# A minibinder for a Crp/Fnr family regulator

The starting design is a 70-residue helical binder that lays its second and third helices against a Crp/Fnr family transcriptional regulator from Gemmatimonadota. All structures and binding outcomes here are computed, with none measured experimentally.

Target: MSSKRPVTRLAPDARAALLAYGARATWPGGFAIYQRAQPADGVFVVLSGRVVLRSRVKAGRGFVPVVAAEGETFGAEGLIPGSSYVTDARAEEASETLHLSAAQLRSCLREQPLVGGALLAQLMVERSALLEKLRELATLSVEERLIASVVRMADQSGLSDDAPLVLGPAQYRLLCELVGATRESVSLVFNRLVSAGLVEREGTTFSVPDVGALAKRLSATWVEEDTAVPMTREDGGSIATRA

Starting design: SLEDQADEILNGDFSVAEKNAKIKALLPEIDVAIEKYERLVHPNRSFEDLAKLQSLESSYDMLQMFYYFN

Predicted complex (target, then binder):
Amino acid sequence: MSSKRPVTRLAPDARAALLAYGARATWPGGFAIYQRAQPADGVFVVLSGRVVLRSRVKAGRGFVPVVAAEGETFGAEGLIPGSSYVTDARAEEASETLHLSAAQLRSCLREQPLVGGALLAQLMVERSALLEKLRELATLSVEERLIASVVRMADQSGLSDDAPLVLGPAQYRLLCELVGATRESVSLVFNRLVSAGLVEREGTTFSVPDVGALAKRLSATWVEEDTAVPMTREDGGSIATRA
Amino acid sequence: SLEDQADEILNGDFSVAEKNAKIKALLPEIDVAIEKYERLVHPNRSFEDLAKLQSLESSYDMLQMFYYFN
Repeated sequence: MSSKRPVTRLAPDARAALLAYGARATWPGGFAIYQRAQPADGVFVVLSGRVVLRSRVKAGRGFVPVVAAEGETFGAEGLIPGSSYVTDARAEEASETLHLSAAQLRSCLREQPLVGGALLAQLMVERSALLEKLRELATLSVEERLIASVVRMADQSGLSDDAPLVLGPAQYRLLCELVGATRESVSLVFNRLVSAGLVEREGTTFSVPDVGALAKRLSATWVEEDTAVPMTREDGGSIATRA
Repeated sequence: SLEDQADEILNGDFSVAEKNAKIKALLPEIDVAIEKYERLVHPNRSFEDLAKLQSLESSYDMLQMFYYFN
């Protein structure tokens, strides 16, 4: 039993209902949906595919605060009057989006409050995820952030239980950008994980055969830092066993 | 092309140290080209520019993998 994630995306019937209020668009992989500093309006929902929000930090280095996948939102700074986008948004693969202007969202809230409410709840889920990302950047080591990012990538891919996560060069680049560290720093961590047997390297490809083992390494680190009373559990359906 | 230069480095008969020196010199040039094509690939841009962007990114990613893991 794992409390890996609460529901973090709009249900398919909520997405279908929102089509009445907004505009659909399709994007080939690699196309920009918007660029930093363009005037912003409304909010986007990913109907299919994947959208990466990216800032360039330095030449040759990007930072990706958000990857929005099916049923998730992005670009919500457009709900602030007079705002501009603070990142680029680019389709990582062939994608379809739904865009609601601020006015269209207000109409949805008025006319279909449960559907409009679900969209607003999704915005709060995204806000909470960003606060957690901020905490991680401020408090976790590069290794801990790398592990957290790999776990999230596996969860977004639906692969965490039965299949290894496989990372080619493009996925490795995205991982570095999600971590927000230099290629050098990330490579040092990766080599340590390979030495520990948690990651396998084959040429230009990495494989994470057991994402759960990585997650345990992160959880063990958090338990030690918390210094809370060690938990010993009898079997009874709780999350902790004897330490 | 920059992609051809990347292939020549990776496939050429050079030591790892020689390849890494050449990669370090080439990566900034590829990065500049990527930035140029990123500006061209946004709504209403051509698929030819997208294909070039993707080709440059592939070369960049392969060179970086070699450099940081060899």

At one end, binder V41, H42, F47 and L50 meet the target loop spanning P28 to Q35. In the middle, binder acids pair with target R56, R90 and R173. At the other end, binder M65 and F69 settle against a patch containing target Y172 and F206. Each step modifies the incumbent, the best design so far, and substitutions always name binder residues.

## The face of helix 3

Step 1 is R39V/E57F. Binder R39 only grazes target Q35, while E57 forms a salt bridge with target R90. The pair is predicted to be damaging. The variant cannot be placed reliably, perhaps because phenylalanine offers R90 no countercharge.

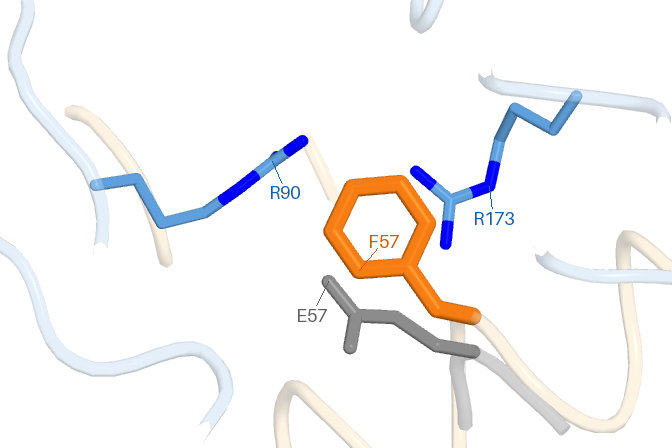
E57F near target R90 and R173, with the old side chain gray, the new one orange and target residues blue. In every panel, a dashed line is a polar contact in that particular model; the discussion ignores those that don't recur across predictions.

Step 2 is D49L/D61E/F69S. D49 has no steady partner, D61 pairs with target R173, and F69 nestles among target Y172, S187, F190, N191, R201 and F206. A large predicted loss follows, with no dependable binding mode. Shrinking the well-surrounded ring to serine is the likeliest cause, though it is not tested alone.

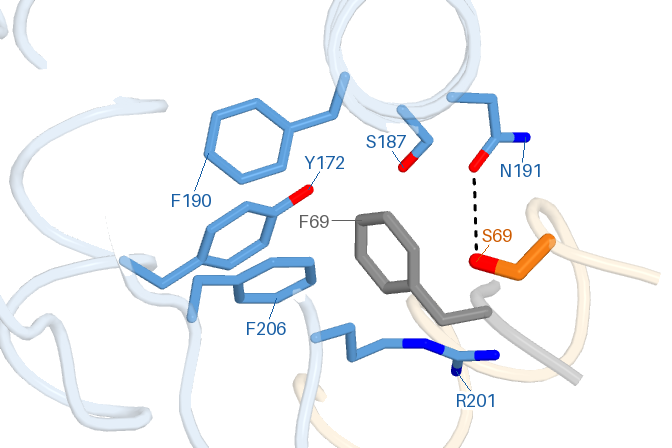
F69S with target Y172, S187, F190, N191, R201 and F206.

## The target loop and helix 3's partners

Step 3, H42W/M62Y/Q64Y, replaces residues touching target Q35, P169/T204 and R183, respectively. It is predicted to be tolerated, without gain, so the incumbent stays. W42 spreads across target A32 to Q35 and reaches Q38, Y62 keeps the same partners, and Y64 adds target Y172. More contact does not guarantee a better prediction.

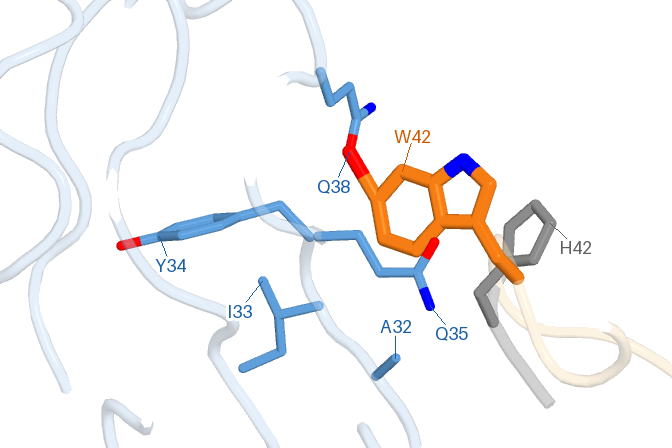
H42W with target A32, I33, Y34, Q35 and Q38.

Step 4 is D31E/H42W/F47K/L50A. Binder D31 pairs with target R56, H42 touches target Q35, and F47 and L50 flank target F31. The set is predicted to improve binding and becomes the incumbent. W42 now lies against target W27 and F31, with a backbone hydrogen bond to A32, and binder R45 bonds to the backbone of target G30. E31 and K47 make only faint contact, while A50 still meets target F31. A better fit along the loop may be responsible, but no substitution is isolated.

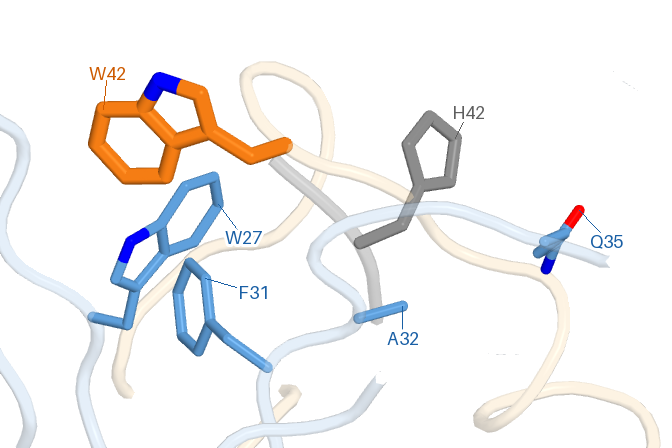
H42W with target W27, F31, A32 and Q35.

Step 5 is S58E/Q64Y/M65F. S58 has no regular contact, Q64 rests against target R183, and M65 meets target P169, Y172, T204 and F206. The variant comes out behind in the prediction. Y64 and F65 keep those partners, F65 adds target T205, and E58 finds none. Elsewhere, W42 loses target F31 and Y68 loses target R183, but the cause is unclear.

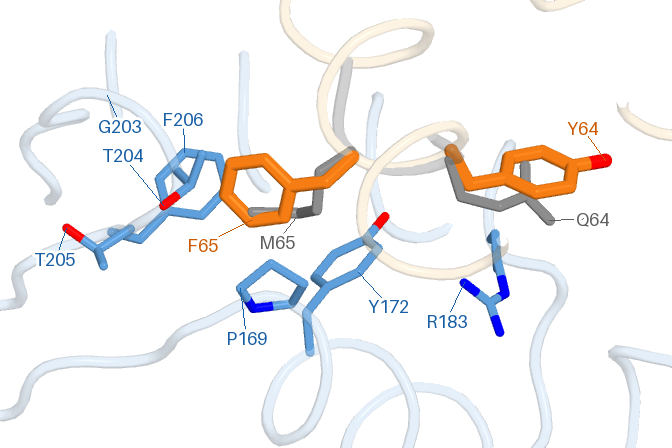
M65F and Q64Y with target P169, Y172, R183, T204 and F206.

## Salt bridges and their neighbors

Step 6 is E35K/E57R/Y60V/M65L. Binder E35 and E57 pair with target R56 and R90, Y60 skims target G60 and R183, and M65 occupies the Y172 patch. These changes are expected to hurt badly, and no convincing complex emerges. Placing positive charges opposite both arginines plausibly turns attraction into repulsion.

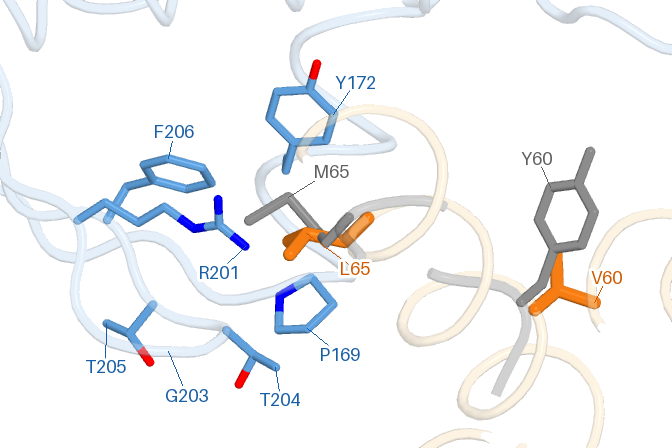
M65L and Y60V near target P169, Y172, T204 and F206.

Step 7, E57Q/Y68I, alters the partner of target R90 and a ring lying against target R183 and E184. It is predicted to impair binding. Q57 shifts to target R173, and I68 to target Y172 and S187. Although binder E38 picks up R90, this apparently does not compensate for the lost charge, the lost ring or both.

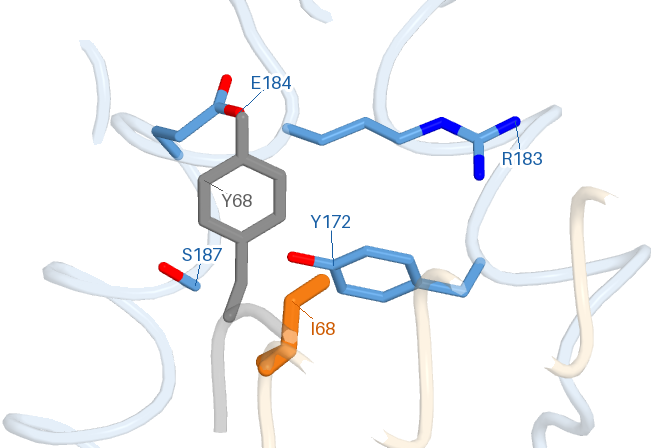
Y68I with target Y172, R183, E184 and S187.

Step 8 is E31M/E35Q/E38Q/Q54H. Binder E31 brushes target A59 and G60, E35 and E38 both pair with target R56, and Q54 covers target G29 and G30. The predicted loss is large, leaving the binder's position uncertain. Glutamine preserves glutamate's shape but not its charge, so R56 may need an acidic partner.

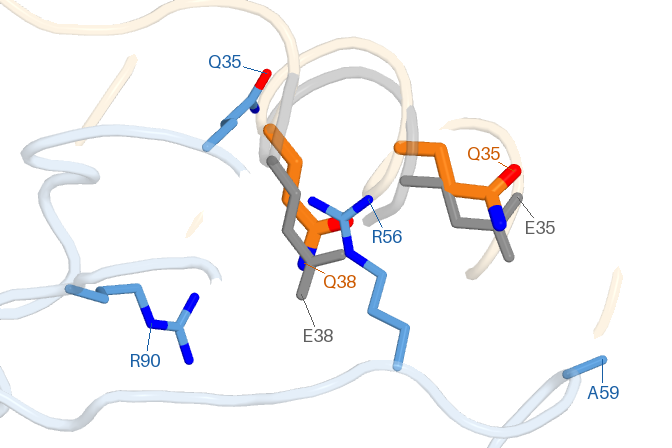
E38Q and E35Q near target Q35, R56, A59 and R90.

## Aromatic contacts at both ends

Step 9 is P43E/Q64Y/M65F. P43 makes no steady contact, Q64 touches target R183, and M65 sits in the Y172 patch. This combination is predicted to be advantageous and is carried forward. Y64 and F65 retain the old partners, while W42 gains packing against target A32 and Y34. Step 5 shares both aromatic substitutions, so the difference lies in adding P43E or omitting S58E. Neither glutamate steadily touches the target, which suggests an indirect effect.

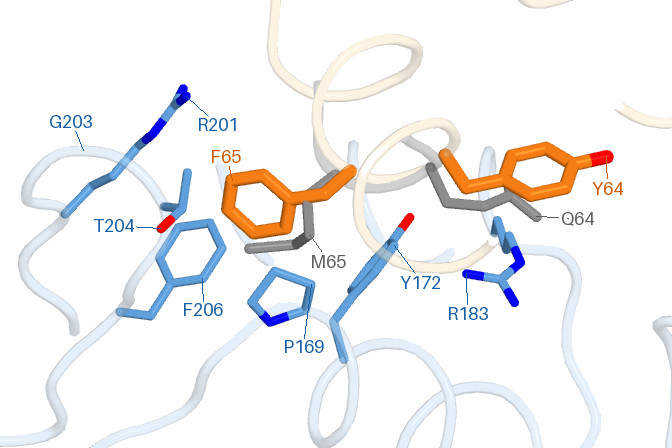
M65F and Q64Y with target P169, Y172, R183, T204 and F206.

Step 10 is K47F/Y60R, where K47 touches target P28 and Y60 touches target G60. The pair comes out ahead in the prediction and becomes the incumbent. The restored F47 covers both P28 and target F31, a natural setting for a nonpolar ring. R60 sits near the like charges of target R173 and R183, and binder D61 loses a bridge to R183. The contacts thus point toward F47, without separating the two effects.

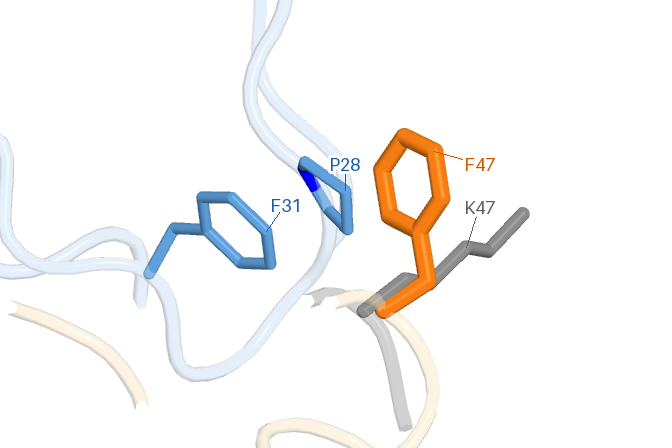
K47F with target P28 and F31.

Step 11 is L53I/F65M/F69H. L53 lightly touches target G30 and R90, while F65 and F69 share target Y172 and F206. The trio is predicted to be very damaging. I53 and M65 keep the same partners. H69 hydrogen-bonds to target Y172 and N191 but loses F190, suggesting that polar bonds replace nonpolar burial poorly here.

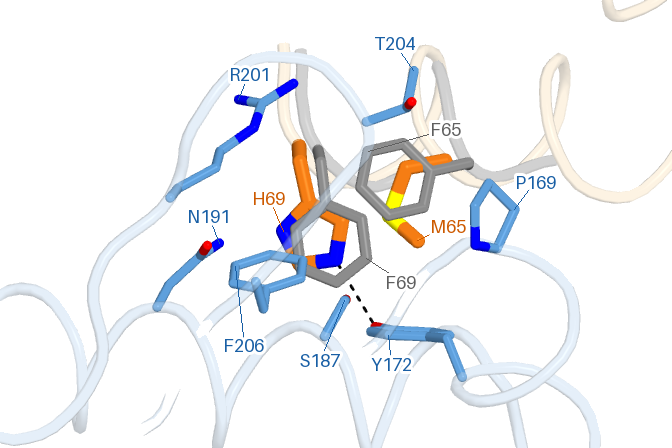
F69H and F65M with target P169, Y172, N191 and F206.

Step 12, Q54E/F69L, changes the residue over target G29 and G30 and the ring reaching target F190. Binding is predicted to suffer greatly. E54 retains only slight contact, and L69 loses target F190 and N191. Hydrophobicity alone may be insufficient at position 69, although the new charge at 54 could also contribute.

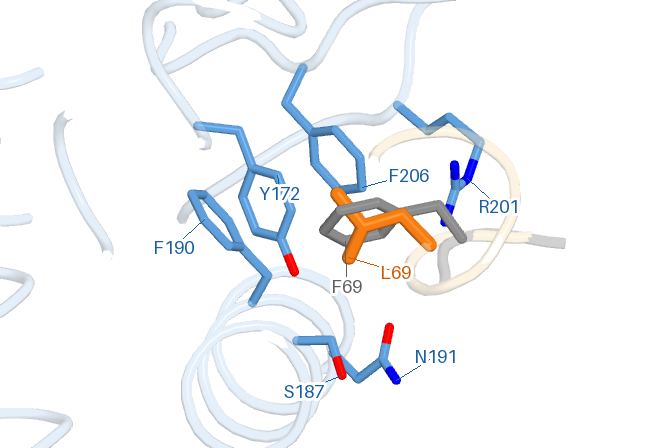
F69L with target Y172, S187, F190, N191, R201 and F206.

Step 13 is E31Q/F47K/Y64E/F65Y. Binder E31 has no steady partner, F47 covers target P28 and F31, Y64 touches target R183, and F65 fills the Y172 patch. The prediction is essentially unchanged, and the incumbent stands. Q31 touches target G60, and K47 keeps both partners. E64 pairs with target R173 and R183, while D61 loses its R173 bridge. Y65 gives up Y172 but hydrogen-bonds to target R201 and the G203 backbone. Gains and losses may cancel.

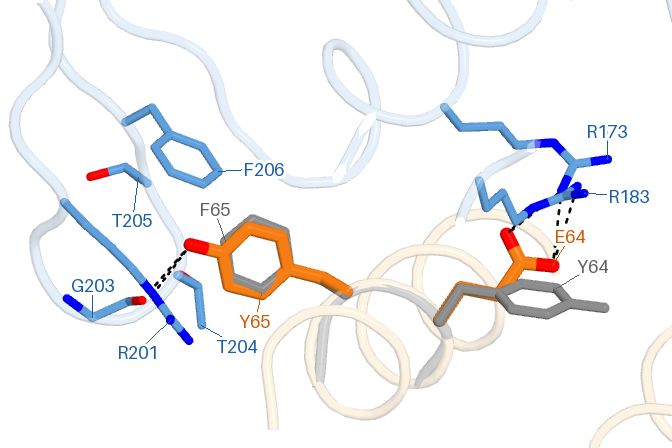
F65Y and Y64E with target R173, R183, R201, G203 and F206.

## Positions facing the loop, the arginines and the patch

Step 14 is W42L/R60E/Y64Q. W42 spans target A32, Y34, Q35 and Q38, R60 neighbors target R173 and R183, and Y64 leans on R183. The changes are expected to hurt. L42 keeps only A32 and Q35, E60 forms no lasting salt bridge, and Q64 hydrogen-bonds to R183. Reduced coverage of the loop is a plausible cause.

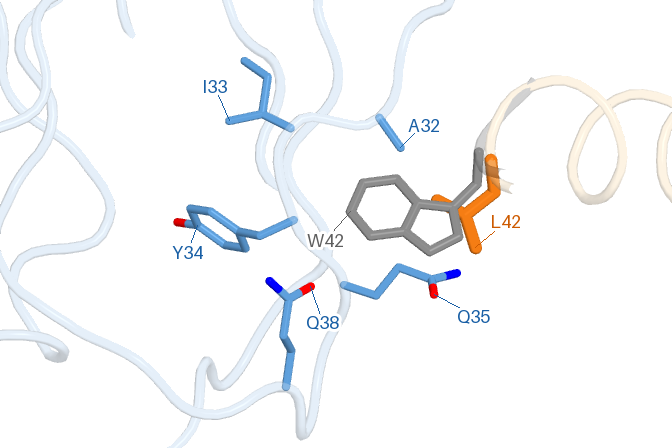
W42L with target A32, I33, Y34, Q35 and Q38.

Step 15 is E31T/R60D/D61W. Binder E31 lacks a regular contact, R60 lies near the target arginines, and D61 touches target P169 and A170 while pairing with R173. The variant falls far behind in the prediction and has no reliable placement. Tryptophan may crowd a spot suited to a small acid.

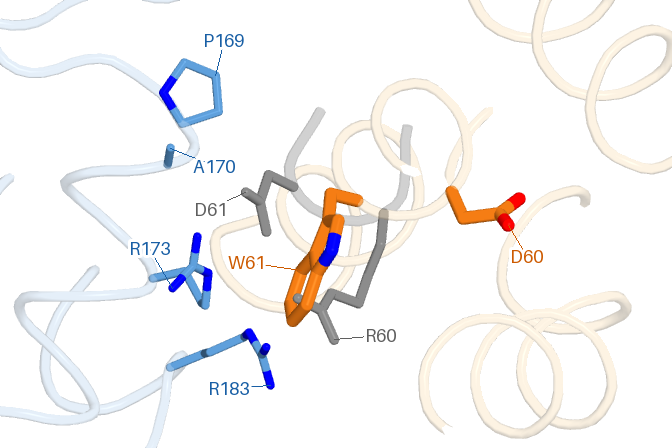
D61W and R60D laid onto the incumbent's pose, with target P169, A170, R173 and R183.

Step 16 is W42I/R45V/S46A/R60K. W42 covers the target loop, R45 touches target F31 and bonds to the A32 backbone, S46 grazes F31, and R60 neighbors target R173 and R183. The result is a large predicted loss. I42 keeps only target Q35, V45 and A46 lose steady contact, and K60 remains near R183. The shorter side chains probably loosen the hold on the loop.

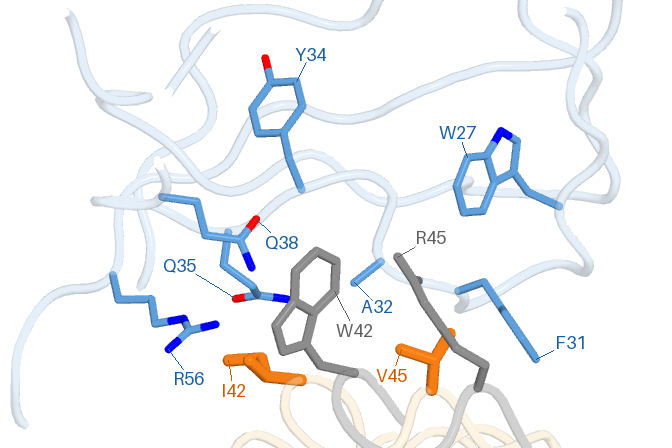
W42I and R45V with target F31, A32, Y34, Q35 and Q38.

Step 17, F65D/F69S, replaces both rings that meet target Y172 and F206. It is predicted to impair binding severely, and no credible complex forms. Small polar residues presumably leave this largely nonpolar surface uncovered.

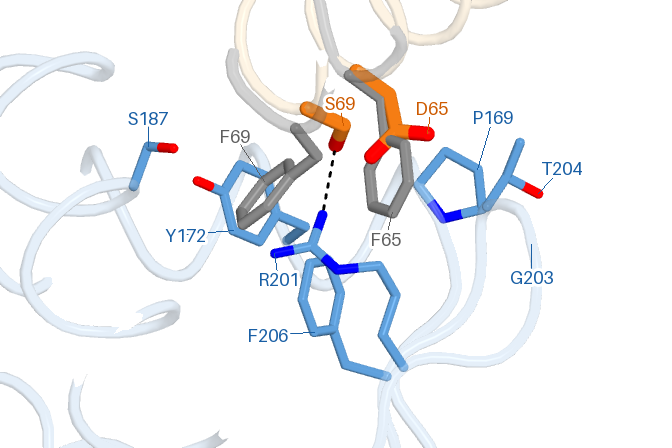
F65D and F69S with target P169, Y172, S187 and F206.

## What the target asks of a binder

The best design comes from step 10 and carries D31E/H42W/P43E/L50A/Y60R/Q64Y/M65F. Its modelled interface is confident, and it is predicted to bind far better than the start.

Final design: SLEDQADEILNGDFSVAEKNAKIKALLPEIEVAIEKYERLVWENRSFEDAAKLQSLESSRDMLYFFYYFN

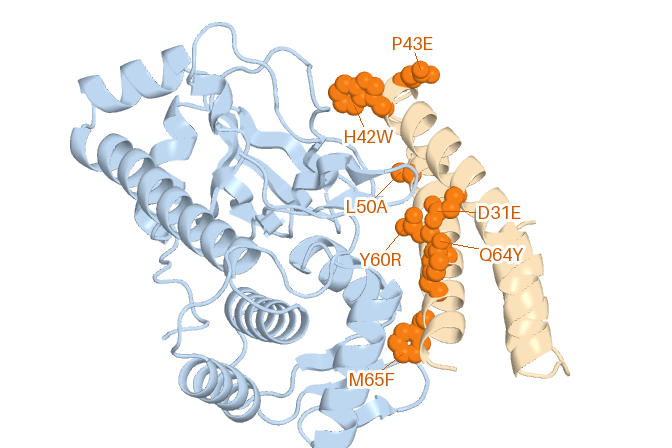
The final complex, with the target pale blue, the binder pale orange and side chains that differ from the start as orange spheres.

Every step changes several residues, so these preferences are inferences. The predictions most consistently favor phenylalanine at binder position 69, reaching target F190, since every variant with serine, histidine or leucine there fares much worse. Beside it they favor a bulky residue at 65, with phenylalanine, tyrosine or methionine each workable in some context, and retaining Y68 against target R183 and E184.

Along the target loop, the predictions favor a broad tryptophan at 42 and a long arginine at 45, supported by V41, F47 and A50 around target F31. Position 47 also accepts lysine, and 64 accepts glutamine, tyrosine or glutamate.

In the middle, they favor acids at 38, 57 and 61, facing target R56, R90 and R173. The changes to avoid are neutralizing or reversing those charges, shortening the residues that hold the loop, and putting small polar side chains into the Y172 and F206 patch.